# Shaping an antibody against a YdaS family protein

Our target is a YdaS family helix-turn-helix protein from Sutterella, or possibly one domain of it. The site combines helices and loops, offering hydrophobic side chains, exposed backbone and several lysines.

Here is the target: MTRTTCKLNPVQMAIQAAGGRKKLAESLTPPITRQAVELWLHNGEVPPRRVAEVSRLTGIPKHLLSPLFKKDS

And here is our starting antibody Fv: VH: EVQLVESGGGLVQPGGSLRLSCAASGYTFINYGIHWVRQAPGKGLEWIGEIKPSDGKTNYADSVKGRFTISADTSKNTAYLQMNSLRAEDTAVYYCARGRAYNPFDYWGQGTLVTVSS VL: DIQMTQSPSSLSASVGDRVTITCRASQSVDVLLHWYQQKPGKAPKLLIKYVDSLESGVPSRFSGSRSGTDFTLTISSLQPEDFATYYCQQVYETPYTFGQGTKVEIK

Here is the predicted structure of the unmutated complex.
Amino acid sequence: MTRTTCKLNPVQMAIQAAGGRKKLAESLTPPITRQAVELWLHNGEVPPRRVAEVSRLTGIPKHLLSPLFKKDS
Amino acid sequence: EVQLVESGGGLVQPGGSLRLSCAASGYTFINYGIHWVRQAPGKGLEWIGEIKPSDGKTNYADSVKGRFTISADTSKNTAYLQMNSLRAEDTAVYYCARGRAYNPFDYWGQGTLVTVSS
Amino acid sequence: DIQMTQSPSSLSASVGDRVTITCRASQSVDVLLHWYQQKPGKAPKLLIKYVDSLESGVPSRFSGSRSGTDFTLTISSLQPEDFATYYCQQVYETPYTFGQGTKVEIK
């Protein structure tokens, strides 16, 4: 059995890398609402159509932000 | 285009003080943390501290906590490492590097040598 | 603090050899493990991020993998320019510790 640990929520990672929840929301084009950030956080993924932008903003690889992306995509 | 340039290294006696600078250019300074990493001669890398220029928050390794202070001047795109109560074991090349939370350090300066010796 | 233990500390290998370097974390660091290459007299250079994502411009002979808290850097066919010291780093929590390094030498 592999060691079981808490896996960080990728939206939480993006929030921290962007400099906070407000900063993440305001830095996107178009900006998103606080409610949208909370929904992303609850779901544990960035919506696929926003993944490229969030990846560029935060430096986090796309495949860590959404399960629909393969490594090196 | 992204550059980090350290300066201020030199020879200092034990118990002395020295201030290093890390001048950043080619990117939006407040969007990235600045990290200080040192490397003693012939040894490995040791992360010693960080600052987030956007809010001034700092964190330090226990080996330097209370003796070293990191600050930033966002108007000059420059971070500083104030080193007090220097000891022989602080002898190292000091690098600055940038990184967002959880990111690797993608750009590093060339390093500046600090020698603490009698 | 999270301790990162690299092995081996050094190795000698010939051009064309497969080289494997391991890094063990003292507790879970999730995928927040990065690899750096450092040549004598130079700053470290980012090589692999998030366990297995190659930094732009890094040759495909470099790869990374994870099994639990054990992380592996592999060079599939060692080239002359790969003689360097390699470091892993965790950024899960401060202090952001590095492994002690693995020196790769030609012989």

Numbering runs sequentially along each chain. I call antibody residues heavy or light; all others are the target's. Every structure and outcome here is a model's prediction, untested at the bench. We compare each design with the best so far, the working design.

## Design 1

We begin with heavy Asn103→Gly and light Tyr50→Ala, Ser53→Asp and Tyr92→Glu. Heavy Asn103 hydrogen-bonds to the target's Thr58 backbone. Light Tyr50 covers target Ile60, Pro61 and Leu64, light Ser53 grazes the surface, and light Tyr92 meets target Leu8.

If these swaps go in, predicted binding weakens sharply. No reliable pose emerges, perhaps because two aromatic rings and a hydrogen-bonding amide vanish together.

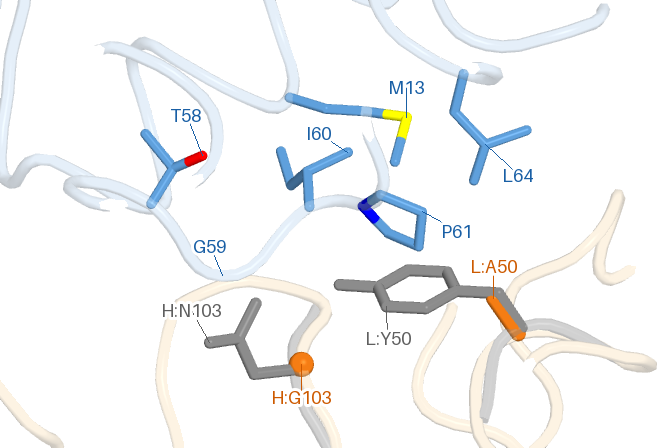
Light Tyr50→Ala and heavy Asn103→Gly are laid onto the earlier pose near target Thr58 and Pro61, with old side chains gray, new ones orange and target residues blue. In every panel, a dashed line is a polar contact in that particular model; the text follows the consensus of the predictions, so the two can differ.

## Design 2

Next come heavy Ile30→Ser and Tyr102→Phe. The isoleucine has no lasting contact; the tyrosine rests against target Leu8, Met13 and Gln16.

Once these swaps are made, the modelled interaction strengthens, and this becomes our working design. Heavy Phe102 keeps Met13 and Gln16. Heavy Asn31 gains a hydrogen bond to Lys23, heavy Asn103 reaches Gly59, and light Tyr50 trades its Ile60 contact for a hydrogen bond to the Gly59 backbone. Shedding a hydroxyl may suit this largely hydrophobic patch, though neither swap is tested alone.

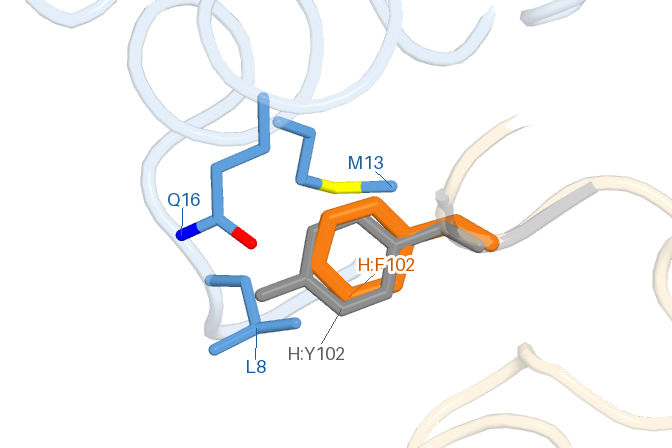
Heavy Tyr102→Phe appears beside target Leu8, Met13 and Gln16.

## Design 3

Now take heavy Phe102→Tyr with light Asp30→Thr, Tyr50→Trp and Asp52→Val. On the target, the old residues touch Met13 and Gln16, Cys6, the Gly59–Leu64 stretch, and Lys71, respectively.

This binder is a weaker predicted hit than the working design. Heavy Tyr102 hydrogen-bonds to Gln16 and light Trp50 spreads onto Met13 and Ile60, but the Gly59 bond goes, and light Thr30 and Val52 disengage. Those losses may outweigh the gains.

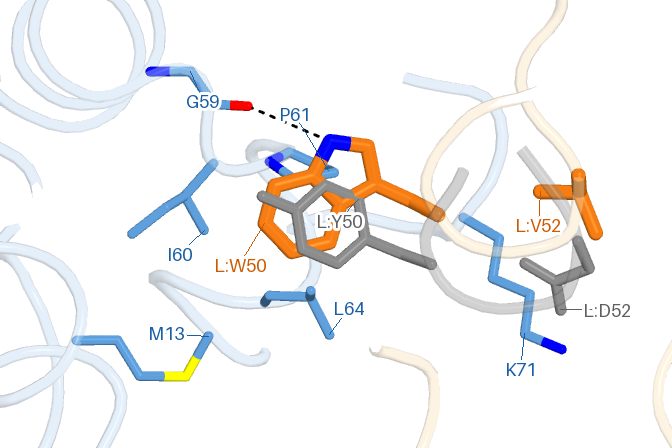
Light Tyr50→Trp and Asp52→Val appear with target Gly59, Pro61 and Lys71.

## Design 4

Consider heavy Phe102→Ala and Asn103→Val. The ring lies on target Met13 and Gln16, while the amide bonds to the Thr58 backbone.

If we introduce this pair, we expect much weaker binding. The model cannot place the antibody with confidence. Plausibly, alanine is too small to replace the ring, and valine's side chain cannot hydrogen-bond.

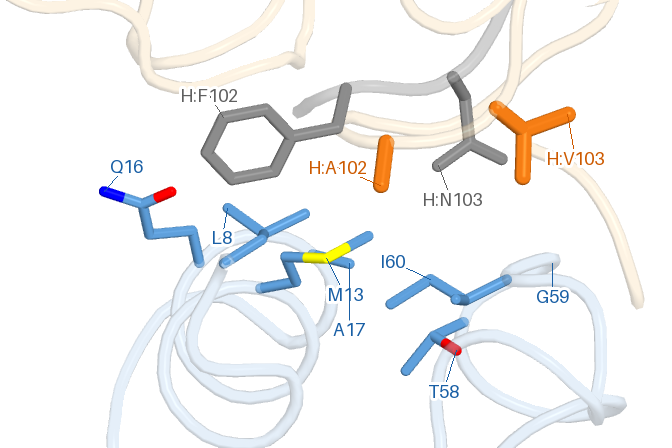
Heavy Phe102→Ala and Asn103→Val appear with target Met13, Gln16 and Thr58.

## Design 5

Here we have heavy Arg100→Phe and light Tyr92→Leu. The arginine hydrogen-bonds to the target backbone at Ala17 and Leu57; the tyrosine touches Leu8.

Once both are in, the predicted interaction is badly undermined. Heavy Phe100 leans on Ala17 and Gly19 without either bond, and light Leu92 makes no steady contact. Exposed backbone probably suits arginine's hydrogen-bond donors better than a nonpolar ring.

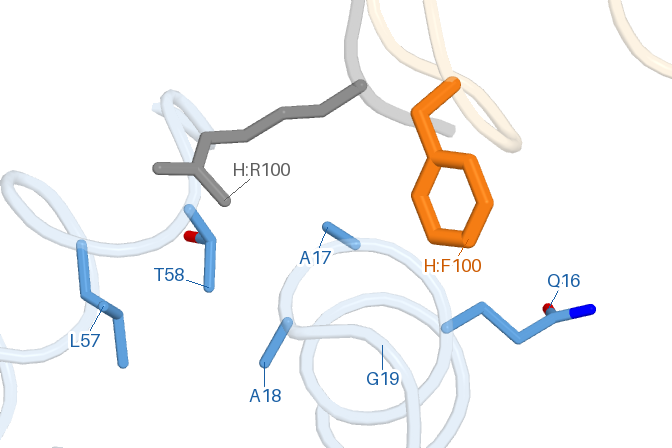
Heavy Arg100→Phe appears with target Ala17, Gly19 and Leu57.

## Design 6

These swaps are all heavy: Asn31→Asp, Arg100→Met, Phe102→Val and Asn103→Ser. The first asparagine bonds to target Lys23, the arginine and second asparagine bond to backbone, and the ring covers Met13 and Gln16.

The result is a far weaker computed hit, with no trustworthy pose. Stripping the heavy CDR3 loop of backbone partners and its ring is a likely cause.

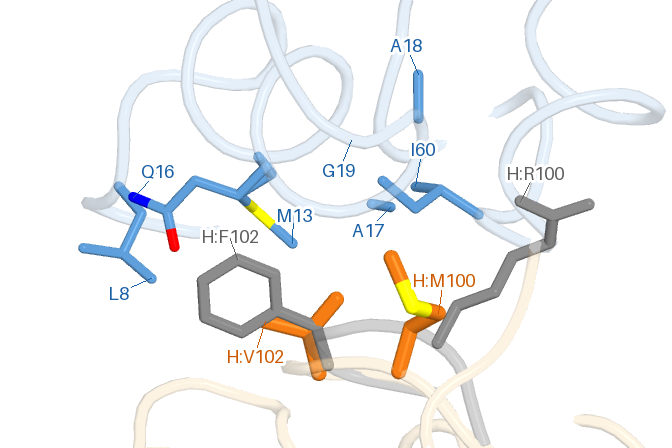
Heavy Arg100→Met and Phe102→Val are laid onto the earlier pose near target Met13, Gln16 and Ala17.

## Design 7

We combine heavy Asn31→Arg and Ala101→Tyr with light Asp52→Glu and Tyr92→Phe. The originals contact target Lys23, Gln16, Lys71 and Leu8, respectively.

If these enter the binder, modelled binding drops steeply. Light Glu52 forms a salt bridge with Lys71, and both new rings keep their predecessors' partners. However, heavy Arg31 loses the Lys23 bond, and light Tyr50 loses the Gly59 bond. Repulsion between arginine and lysine might contribute.

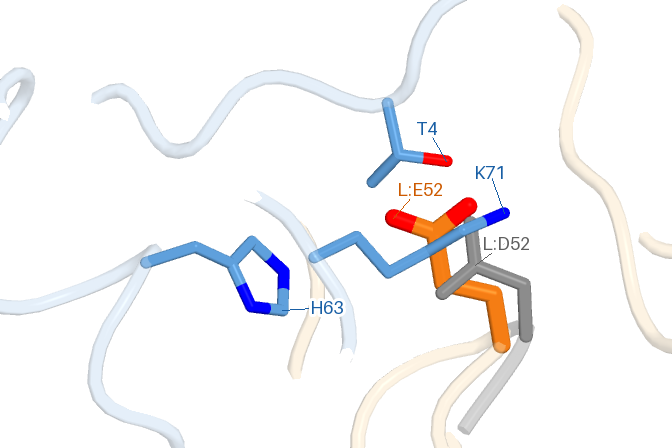
Light Asp52→Glu appears with target His63 and Lys71.

## Design 8

Now heavy Arg100→Met joins light Asp30→Tyr, Tyr50→Phe and Tyr92→Ile. Heavy Arg100 and light Tyr50 bond to target backbone; light Asp30 touches Cys6, and light Tyr92 touches Leu8.

Once these are made, the computed interaction is severely weakened. Light Tyr30 spans Cys6 to Leu8, while light Ile92 lets go. Heavy Met100 and light Phe50 still touch the target but lose their hydrogen bonds, suggesting that hydrophobic contact is a poor substitute.

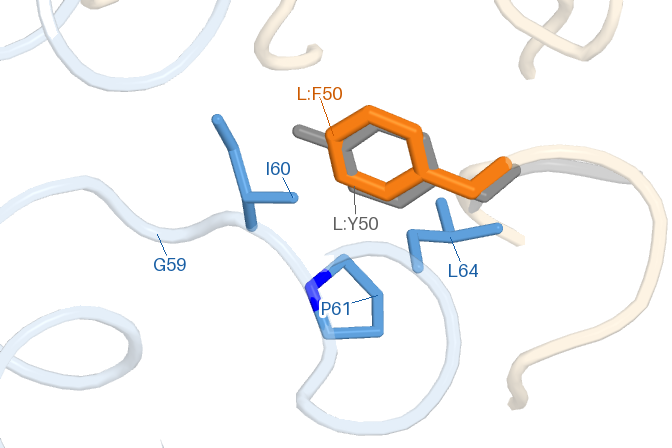
Light Tyr50→Phe appears with target Gly59, Ile60, Pro61 and Leu64.

## Design 9

What about heavy Phe102→Ile and light Tyr50→Trp? The phenylalanine sits on target Met13 and Gln16; the tyrosine engages Gly59, Pro61 and Leu64.

This binder is predicted to be a much weaker hit. Light Trp50 keeps the Gly59 bond this time, but heavy Ile102 leaves Met13 for Ala17. Heavy Asn31, heavy Ala101 and light Val31 also lose contacts, so the altered shapes may disturb the wider fit.

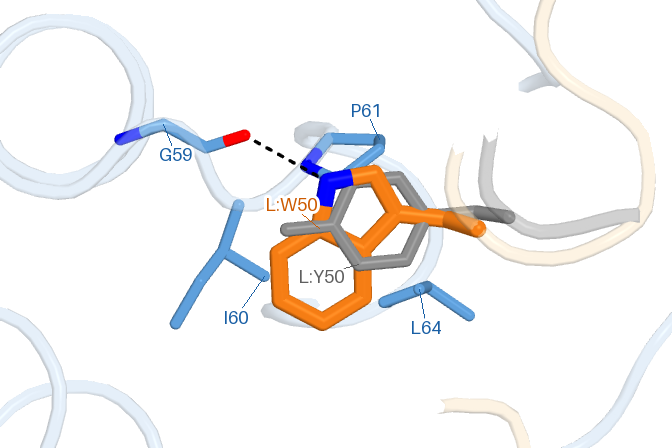
Light Tyr50→Trp appears with target Gly59, Ile60, Pro61 and Leu64.

## Design 10

Take heavy Arg100→Pro, Ala101→Ser and Phe102→Ile, plus light Val31→Ile. The heavy trio contacts target Met13, Gln16, Ala17, Leu57 and Thr58; the valine meets Leu64.

If we make these swaps, expected binding falls dramatically, and the pose becomes uncertain. Proline cannot supply arginine's hydrogen bonds and may also distort the loop.

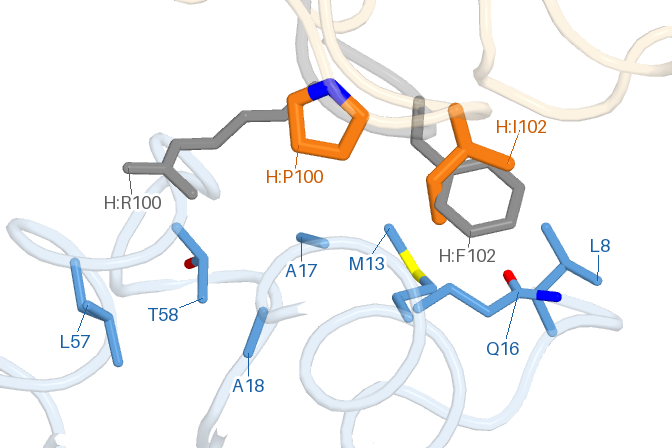
Heavy Arg100→Pro and Phe102→Ile appear with target Met13, Ala17 and Leu57.

## Design 11

Here heavy Ala101→Trp accompanies light Asp30→Leu, Tyr50→Leu and Asp52→Gln. The outgoing residues touch target Gln16, Cys6, the Gly59–Leu64 stretch and Lys71, respectively.

Once they are replaced, the predicted interaction suffers greatly. Without a dependable pose, I can only suggest crowding by tryptophan, or the loss of tyrosine's ring and hydroxyl.

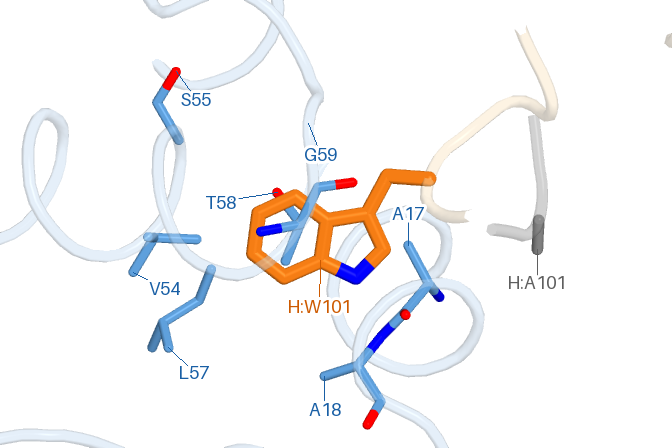
Heavy Ala101→Trp is laid onto the earlier pose near target Ala17, Leu57 and Thr58.

## Design 12

Next are heavy Phe102→Asn and Asn103→Ser, with light Asp52→Trp and Tyr92→Ser. Their current target partners include Met13, Thr58, Lys71 and Leu8, respectively.

This binder is a far weaker modelled hit, with no convincing placement. Small polar side chains probably cover Met13 and Leu8 poorly, and tryptophan offers Lys71 no opposite charge.

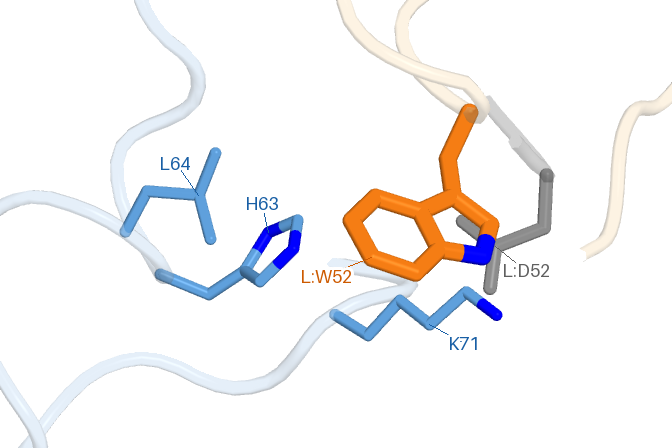
Light Asp52→Trp appears with target His63, Leu64 and Lys71.

## Design 13

These swaps are all light: Ser28→Asp, Asp52→Glu, Ser53→Ile and Tyr92→Leu. The first serine has no steady partner, and the second skims target His63 and Lys71. The aspartate touches Lys71, with a backbone hydrogen bond, and the tyrosine meets Leu8.

If these are introduced, predicted binding improves, giving us a new working design. Light Glu52 forms a salt bridge with Lys71, light Ile53 settles on Pro61, light Leu92 holds Leu8, and light Asp28 just brushes Lys7. Charge pairing and added hydrophobic contact may both help. Still, light Glu52 and Leu92 each appear in earlier, much poorer designs, so context matters and no single swap earns the credit.

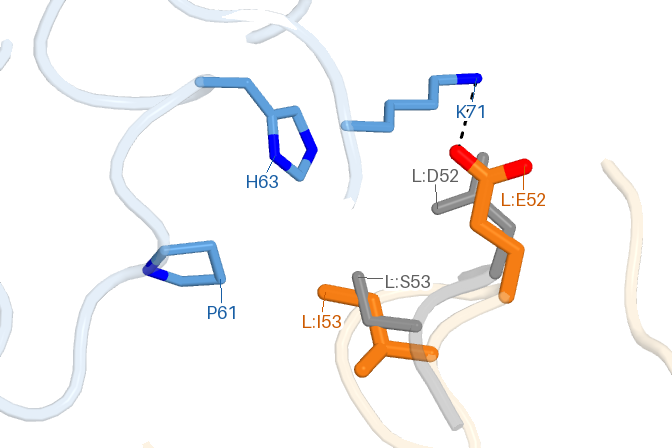
Light Asp52→Glu and Ser53→Ile appear with target Pro61, His63 and Lys71.

## Design 14

Consider light Asp30→His and Leu92→Pro. The aspartate now lies against target Lys7, and the leucine against Leu8.

Once this pair is in, the modelled interaction is undermined. Light His30 touches Cys6 instead, while light Pro92 and heavy Phe102 both lack the Leu8 contacts of the working design. Uncovering that leucine may explain the decline.

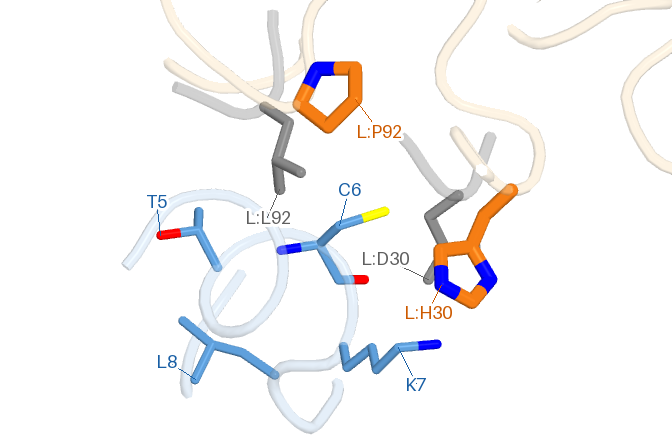
Light Asp30→His and Leu92→Pro appear with target Cys6, Lys7 and Leu8.

## Design 15

Now heavy Arg100→Trp joins light Asp30→Thr, Tyr50→Leu and Glu52→Leu. The arginine and tyrosine bond to target backbone at Leu57 and Gly59; the acids meet Lys7 and Lys71.

This binder is a much weaker predicted hit, and its pose is unresolved. Removing backbone partners and the salt bridge together is a plausible cause.

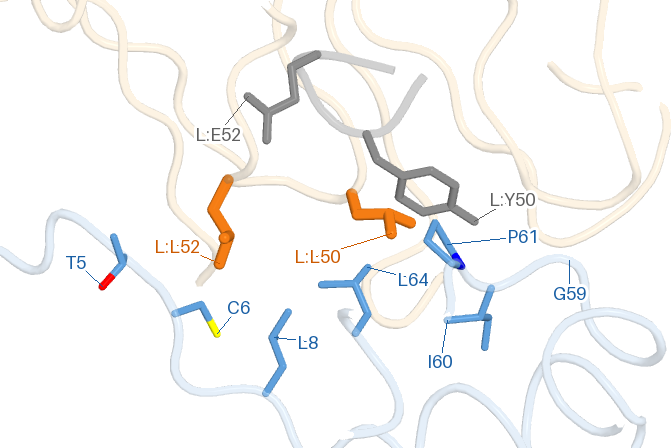
Light Tyr50→Leu and Glu52→Leu appear with target Gly59, Pro61 and Leu64.

## What this target wants

The best overall is design 13, predicted to bind far better than the start. It carries heavy Ile30→Ser and Tyr102→Phe, plus light Ser28→Asp, Asp52→Glu, Ser53→Ile and Tyr92→Leu.

Here is its sequence: VH: EVQLVESGGGLVQPGGSLRLSCAASGYTFSNYGIHWVRQAPGKGLEWIGEIKPSDGKTNYADSVKGRFTISADTSKNTAYLQMNSLRAEDTAVYYCARGRAFNPFDYWGQGTLVTVSS VL: DIQMTQSPSSLSASVGDRVTITCRASQDVDVLLHWYQQKPGKAPKLLIKYVEILESGVPSRFSGSRSGTDFTLTISSLQPEDFATYYCQQVLETPYTFGQGTKVEIK

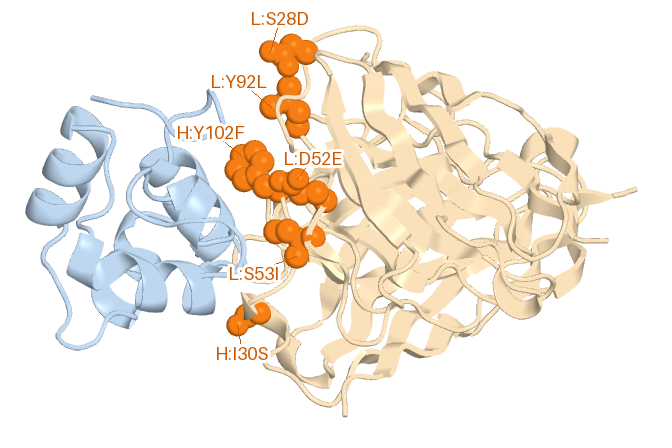
The whole final complex shows the target in pale blue, the binder in pale orange, and side chains changed from the start as orange spheres.

Because the swaps always come in groups, these lessons are inferences. The predictions favor side chains that hydrogen-bond to the target's backbone: heavy Arg100 to Leu57, heavy Asn103 to Thr58, and light Tyr50 to Gly59.

Around that core, they favor fitted hydrophobic contact: heavy Phe102 on Met13, a small heavy Ala101 beside Gln16, light Val31 on Leu64, light Ile53 on Pro61, and light Leu92 on Leu8. For the target's lysines, they favor polar or acidic partners: heavy Asn31 at Lys23, light Asp30 at Lys7, and light Glu52 at Lys71.

They argue against trading the backbone bonds for hydrophobic bulk, enlarging heavy Ala101, removing the ring of heavy Phe102, or putting proline at these contact positions.